# Antibody swaps against Streptomyces Mobile element transfer protein

The target is Mobile element transfer protein from Streptomyces: MSHKVTVNAYHPDSTVCPPEHKYTTSNRPLTDGCPGRTVFFAICACGSWSSTASATKGYAAEMGRRHRAASR

The starting antibody Fv, numbered sequentially along each of VH and VL: VH: EVQLVESGGGLVQPGGSLRLSCAASGFSVKNYEMHWVRQAPGKGLEWVAYINLIVGFTSYADSVKGRFTISADTSKNTAYLQMNSLRAEDTAVYYCARFPYVGGYPTPEYADYFRAYWGQGTLVTVSS VL: DIQMTQSPSSLSASVGDRVTITCRASQSISDALAWYQQKPGKAPKLLIYSASRLGSGVPSRFSGSRSGTDFTLTISSLQPEDFATYYCQQDFDLPYTFGQGTKVEIK

Here is the predicted structure of the unmutated complex.
Amino acid sequence: MSHKVTVNAYHPDSTVCPPEHKYTTSNRPLTDGCPGRTVFFAICACGSWSSTASATKGYAAEMGRRHRAASR
Amino acid sequence: EVQLVESGGGLVQPGGSLRLSCAASGFSVKNYEMHWVRQAPGKGLEWVAYINLIVGFTSYADSVKGRFTISADTSKNTAYLQMNSLRAEDTAVYYCARFPYVGGYPTPEYADYFRAYWGQGTLVTVSS
Amino acid sequence: DIQMTQSPSSLSASVGDRVTITCRASQSISDALAWYQQKPGKAPKLLIYSASRLGSGVPSRFSGSRSGTDFTLTISSLQPEDFATYYCQQDFDLPYTFGQGTKVEIK
């Protein structure tokens, strides 16, 4: 079973924010039409785990690393 | 104004079934994690289940796995807890809740994501 | 599952006292810990999130701190409305787990 973890950003309407969208260091959107990123989730390819709602990419990634380590 | 209102509690015999509802207003359940937490009389809080419609995921406490099912109807802005094969130890007040995000700092734009909301609770009594 | 060991289970205190309640996590949870207050017949109310951040509308006499896996809720000067049961909850990983609670009673 693969435990590859992907971290995605989500817009206020819960659509996935495309990785091509650009942001300032303070998380303001630079791409025209991007409504911004409100939440991040780490999602495991195993189908049985996702992280809690994280306000930052780094925190979601940390939760994902812990899941992978616990599942080795 | 965010509100959560539980309903559907009552008296049921062991082995029976019951469906709880959590009607939400002031936000769309499709955009949040929704949780059920229960509290047996005179006891502490126990997390029961969660649904995350953003990523399409559900999770359950071991004590209820295989017997309880969490779901949601976004057109009614309502989460549900279907409880089957009920036991005496399932007797509790059941709350639905929305919890704060983890990580980061609240800004004025995102302050609501760091608030918690709970319903008033609905009592489920499992007794013969 | 991550266990939260809360202590004490109860305490008696007078108005004006400094009250300290602790929770210990069975493994690292970073700062993903919330403190809740619950009065009889009522839903829990958030006091502290992310270990140390004050919830909206919560009086400043409440504070939270973390040292490794040990977490502390402090009430600097207990008020009559603070007699209640307090719970910690980890929200780092599912299943979310609560401490067993601390009942704060009038001395």

All structures and binding outcomes here are computed predictions, with no experiment behind them.

## VL D91R

VL Asp91 hydrogen-bonds through its backbone to target Thr52. What happens to binding if we go with D91R?

Predicted binding gets much weaker, so the starting design stays. The mutant cannot be placed reliably on the target, leaving no contacts to explain the loss.

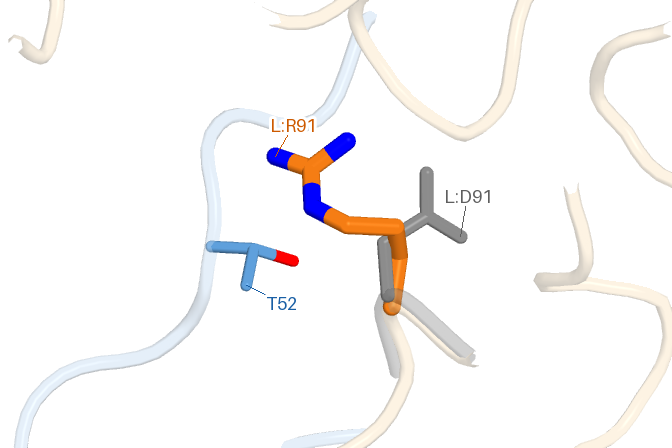
VL D91R is overlaid on the earlier pose beside target Thr52, with the old side chain gray, the new one orange and the target blue. The close-ups each come from a single predicted structure, whose polar contacts are dashed; some don't hold up in repeat predictions, and the text doesn't count them.

## VH G103R

VH Gly103 grazes target Ala55 and Tyr59. Does G103R strengthen binding?

No, predicted binding falls sharply, and the swap is dropped. No dependable pose emerges, but arginine may be too large for this spot, or the loop may need glycine's flexibility.

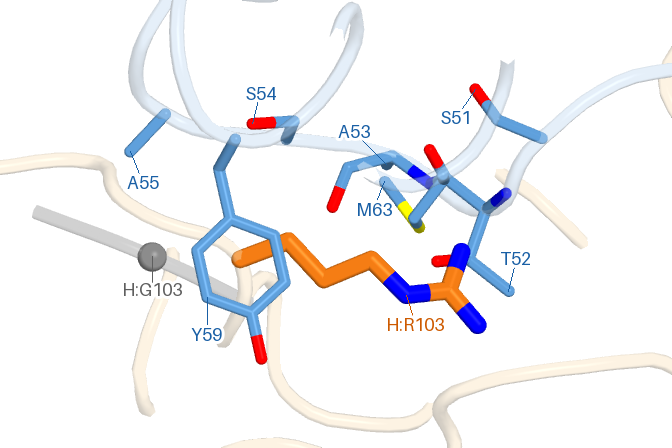
VH G103R is overlaid on the earlier pose near target Ala55, Tyr59 and Met63.

## VH Y113L and VL D91R

VH Tyr113 rests against target Thr38, and the VL Asp91 backbone bonds to target Thr52. Does pairing Y113L with D91R strengthen or weaken the complex?

It strengthens the modelled complex, making this mutant the best design so far. VH Leu113 only brushes Thr38, while VL Arg91 lies against Thr52 and hydrogen-bonds to it. VH Tyr101 gains contact with target Ala55, VH Val102 with Thr52, and VL Gln27 bonds to target Arg66. Since D91R alone fares badly, the smaller leucine may help accommodate the arginine, though Y113L is untested alone.

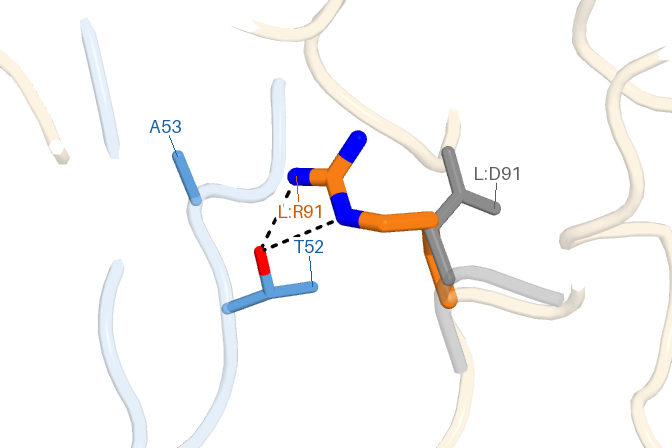
VL D91R is shown with target Thr52 and Ala53.

## VH Y101V and V102M

VH Tyr101 touches target Val39, Ala53 and Ala55. VH Val102 nestles among target Thr52, Ser54, Tyr59 and Met63, bonding backbone to backbone with Ala53 and Ala55. Are Y101V and V102M likely to reinforce the interaction?

No, they are predicted to undermine it severely, and neither is kept. VH Val101 trades Val39 for Ser54, and VH Met102 retains only the Ala55 bond and Tyr59 contact. The loop probably fits less snugly, though either swap could be responsible.

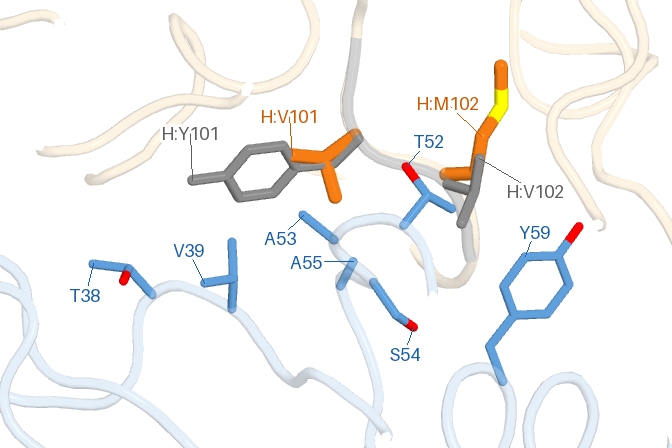
VH Y101V and V102M appear near target Val39, Ala53, Ala55 and Tyr59.

## VH V102G

VH Val102 meets the target with both backbone and side chain. Can you tell whether V102G damages the interface?

Yes, predicted binding suffers greatly, so valine stays. Glycine keeps the backbone bonds to target Ala53 and Ala55 and adds another to Ser54, but the side-chain packing disappears. Backbone bonding apparently cannot replace that nonpolar bulk. VL Arg66 also comes near target Arg66, which may add repulsion.

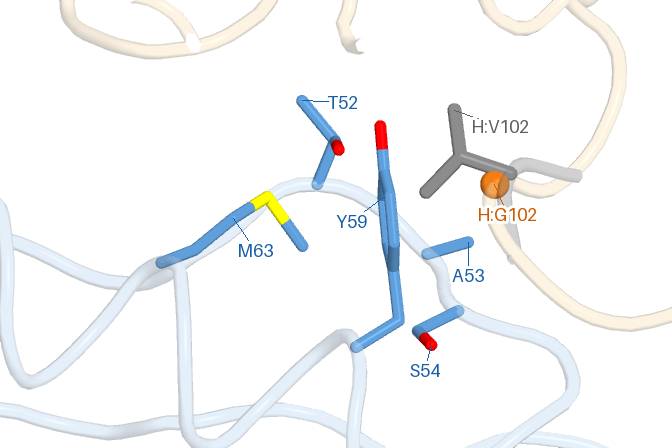
VH V102G is shown among target Thr52, Ala53, Ser54, Tyr59 and Met63.

## VH Y110G and VL A32T

VH Tyr110 leans on target Thr38, while VL Ala32 touches target Tyr59 and bonds to it through the backbone. What happens to binding with Y110G and A32T?

Predicted binding is roughly unchanged, and the best design so far stands. VH Gly110 makes no lasting contact, and VL Thr32 touches Tyr59 without the bond. The Thr38 contact seems dispensable.

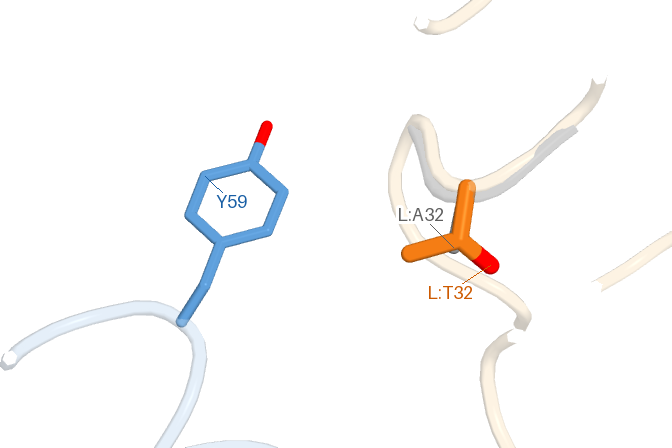
VL A32T is shown beside target Tyr59.

## VL R91K

VL Arg91 lies against target Thr52 and hydrogen-bonds to it. Does R91K strengthen binding?

No, binding is predicted to get far weaker, and arginine stays. Lysine only skims target Thr52 and Met63. Both side chains are positive, so arginine's broad, hydrogen-bonding tip probably matters more than charge alone.

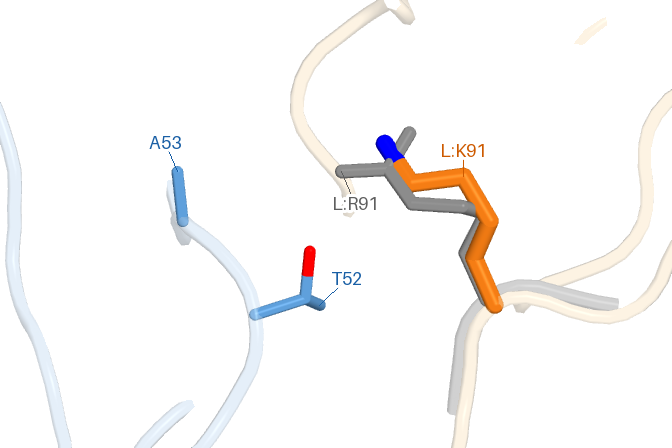
VL R91K appears with target Thr52 and Ala53.

## VH Y101K and VL S30E

VH Tyr101 covers target Val39, Ala53 and Ala55, and VL Ser30 touches target Tyr59. Do Y101K and S30E strengthen or weaken the complex?

They weaken it greatly in the prediction and are discarded. No trustworthy pose results. Placing charged lysine on a nonpolar patch may be costly, but its effect cannot be separated from the glutamate's.

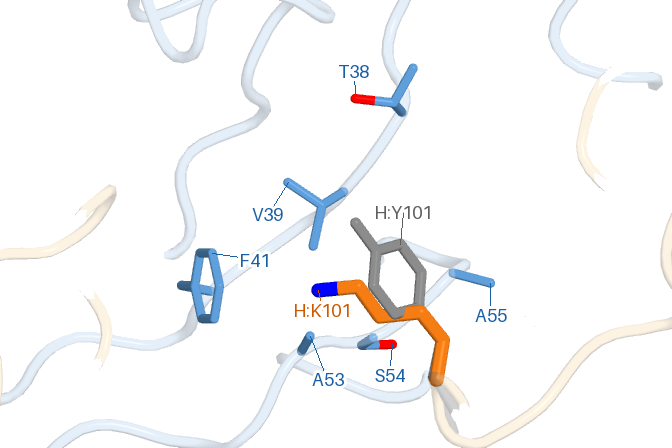
VH Y101K is overlaid on the earlier pose near target Val39, Ala53 and Ala55.

## VH E109G

VH Glu109 has no persistent contact with the target. Is E109G likely to reinforce the interaction?

No, the predicted interaction is left much as it is, and the swap is not kept. Glycine makes no lasting contact either, suggesting that this position contributes little.

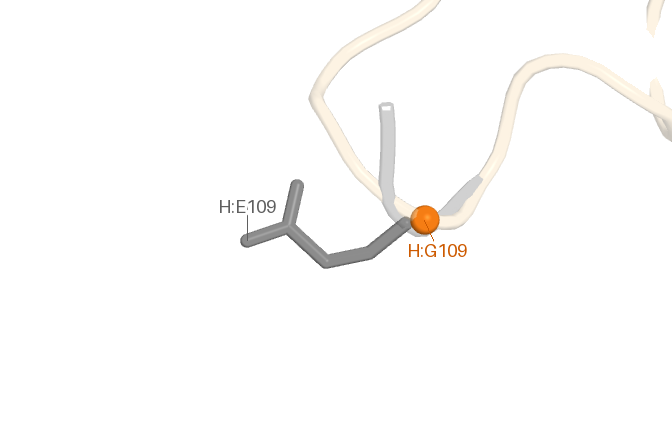
VH E109G is shown with no target residue near enough to draw.

## VH G103W and VL L94Y

VH Gly103 lightly touches target Ala55 and Tyr59, and VL Leu94 brushes target Trp49 and Ser50. Can you tell whether G103W with L94Y damages the interface?

Yes, computed binding suffers badly, and both are dropped. VH Trp103 meets target Thr56 and Tyr59 and forms a backbone bond with Ala55. VL Tyr94 rests on Trp49 and bonds to the target Ser48 backbone. However, packing is lost between VH Glu33 and target Phe41, VH Val102 and target Met63, and VL Arg91 and target Thr52. The added bulk may displace more valuable contacts.

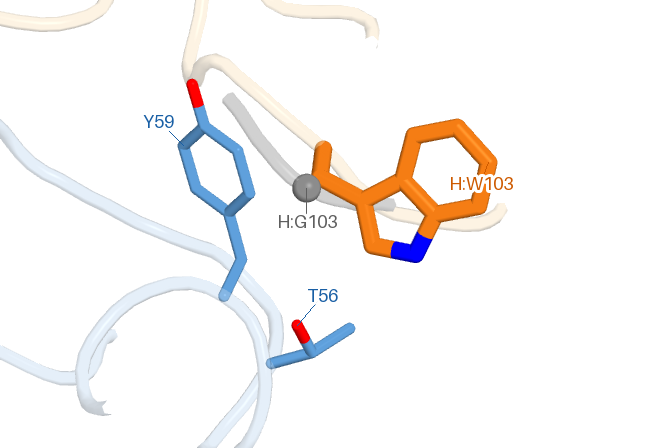
VH G103W is shown with target Thr56 and Tyr59.

## VH N52Y

VH Asn52 sits against target Phe41. What happens to binding if we go with N52Y?

Predicted binding gets weaker, so asparagine stays. Tyrosine still touches Phe41, but VH Ile54 and Val55 no longer do. The larger ring probably crowds out these nonpolar neighbours.

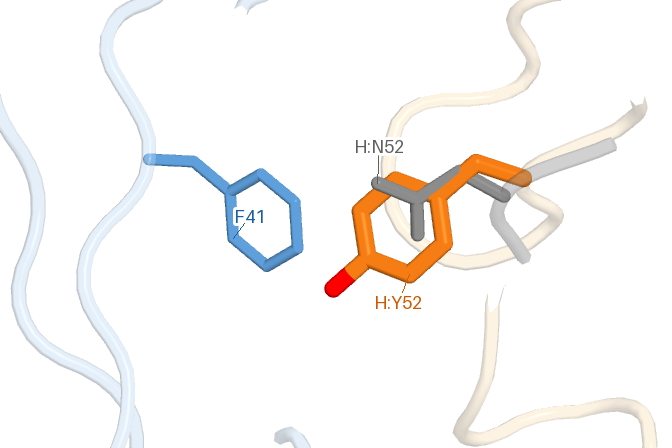
VH N52Y appears beside target Phe41.

## VL D31E and F92P

The VL Asp31 backbone bonds to target Tyr59, and VL Phe92 spans Tyr59, Glu62, Met63 and Arg66 on the target's helix. Do D31E and F92P strengthen binding?

No, modelled binding weakens, and neither is kept. VL Glu31 only grazes Tyr59, while VL Pro92 reaches just Met63 and Arg66. VL Gln27, Ala32 and Asp93 also lose hydrogen bonds, suggesting that one or both swaps shift the VL loops.

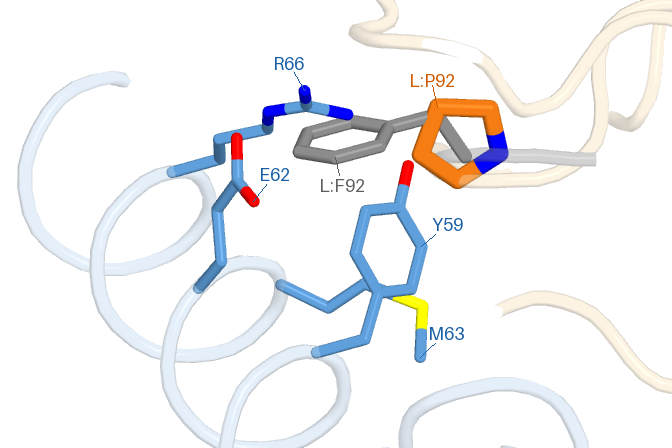
VL F92P is shown with target Tyr59, Glu62, Met63 and Arg66.

## VH Y50N

In the best design so far, VH Tyr50 only skims target Ser50 and Ser51. Does Y50N strengthen or weaken the complex?

It is predicted to strengthen it, and this mutant becomes the best design so far. VH Asn50 has no lasting target contact, and VL Tyr96 loses its packing against target Thr52, so the contacts do not explain the gain.

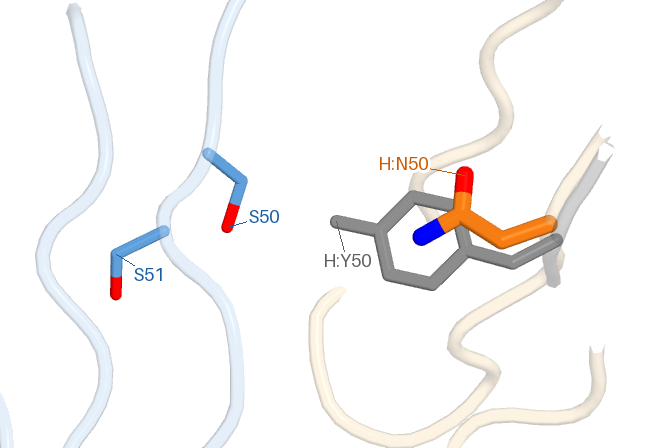
VH Y50N appears near target Ser50 and Ser51.

## VH F57H and VL F92D

VH Phe57 lies along target Ser48, Trp49 and Ser50, and VL Phe92 against target Glu62, Met63 and Arg66. Are F57H and F92D likely to reinforce the interaction?

No, it is expected to stay about the same, and the pair is set aside. VH His57 keeps its partners and adds hydrogen bonds to them. VL Asp92 bonds to target Tyr59 and forms a salt bridge with Arg66. These gains may be offset by the lost packing on the helix and the loss of bonds from VL Gln27, Ser28 and Asp31.

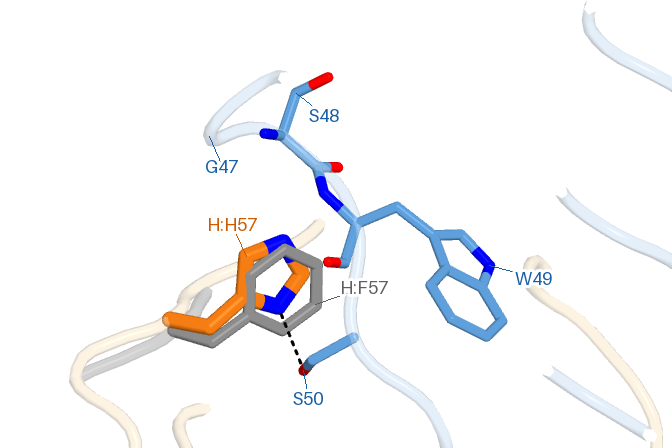
VH F57H is shown along target Gly47, Ser48, Trp49 and Ser50.

## VH N52Y and VL A32W

VH Asn52 contacts target Phe41, while VL Ala32 touches target Tyr59 and offers it a backbone bond. Can you tell whether N52Y with A32W damages the interface?

Yes, predicted binding suffers heavily, and both are dropped. VH Tyr52 touches Phe41, which VH Ile54 again loses. VL Trp32 meets Tyr59 without the bond and reaches target Met63, which VH Val102 loses. Crowding at both sites is plausible, though only N52Y is tested alone.

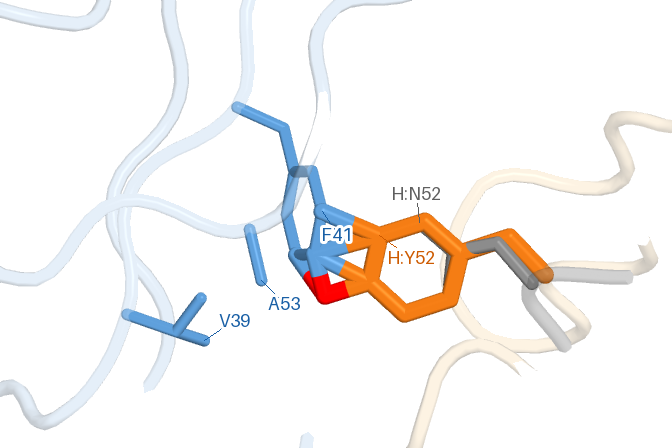
VH N52Y appears with target Val39, Phe41 and Ala53.

## VH F57V and VL S30D

VH Phe57 covers target Ser48, Trp49 and Ser50, and VL Ser30 touches target Tyr59. What happens to binding with F57V and S30D?

Little changes in the prediction, so the best design so far stands. VH Val57 keeps Trp49 and Ser50, while VL Asp30 touches Tyr59 and the like-charged target Glu62. Both positions seem fairly tolerant.

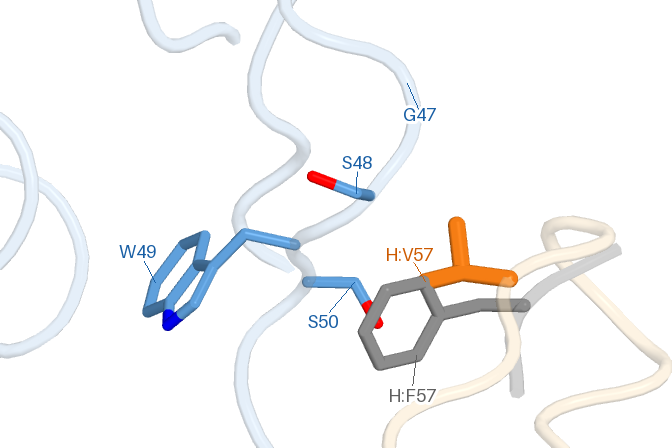
VH F57V is shown along target Gly47, Ser48, Trp49 and Ser50.

## The final design and what the target wants

The best design overall carries VH Y50N, VH Y113L and VL D91R, and is predicted to bind far better than the start.

Its sequence is: VH: EVQLVESGGGLVQPGGSLRLSCAASGFSVKNYEMHWVRQAPGKGLEWVANINLIVGFTSYADSVKGRFTISADTSKNTAYLQMNSLRAEDTAVYYCARFPYVGGYPTPEYADLFRAYWGQGTLVTVSS VL: DIQMTQSPSSLSASVGDRVTITCRASQSISDALAWYQQKPGKAPKLLIYSASRLGSGVPSRFSGSRSGTDFTLTISSLQPEDFATYYCQQRFDLPYTFGQGTKVEIK

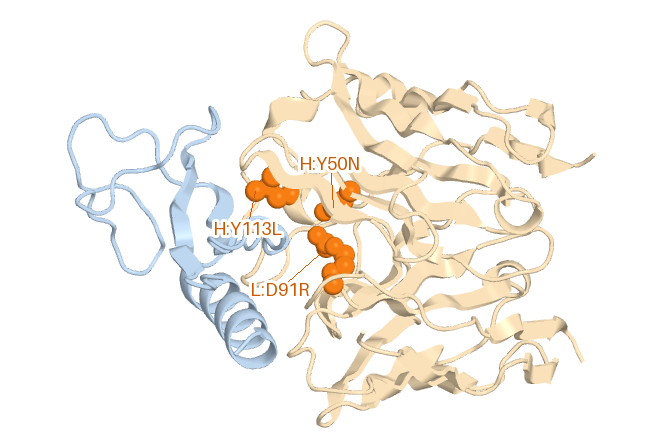
The final complex shows the target in pale blue, the binder in pale orange and the changed side chains as orange spheres.

The predictions favor a VH loop that pairs its backbone with target Ala53 and Ala55, with compact, nonpolar Val102 flanked by aromatic Tyr101 and tiny Gly103. At target Thr52 they favor VL Arg91, provided VH Leu113 accompanies it. Target Phe41 appears to suit modest VH Asn52 beside nonpolar Ile54 and Val55, and asparagine beats tyrosine at VH 50. Along the target's helix, the favored designs keep VL 32 small and hydrogen-bond to Tyr59 and Arg66.

VH 57, 109 and 110 appear more forgiving, and VL 92 can be aromatic or, alongside VH His57, acidic. The predictions argue against stripping the side chain from VH 102, using lysine at VL 91, or adding bulk at VH 52 or 103, where new contacts can come at the expense of existing ones.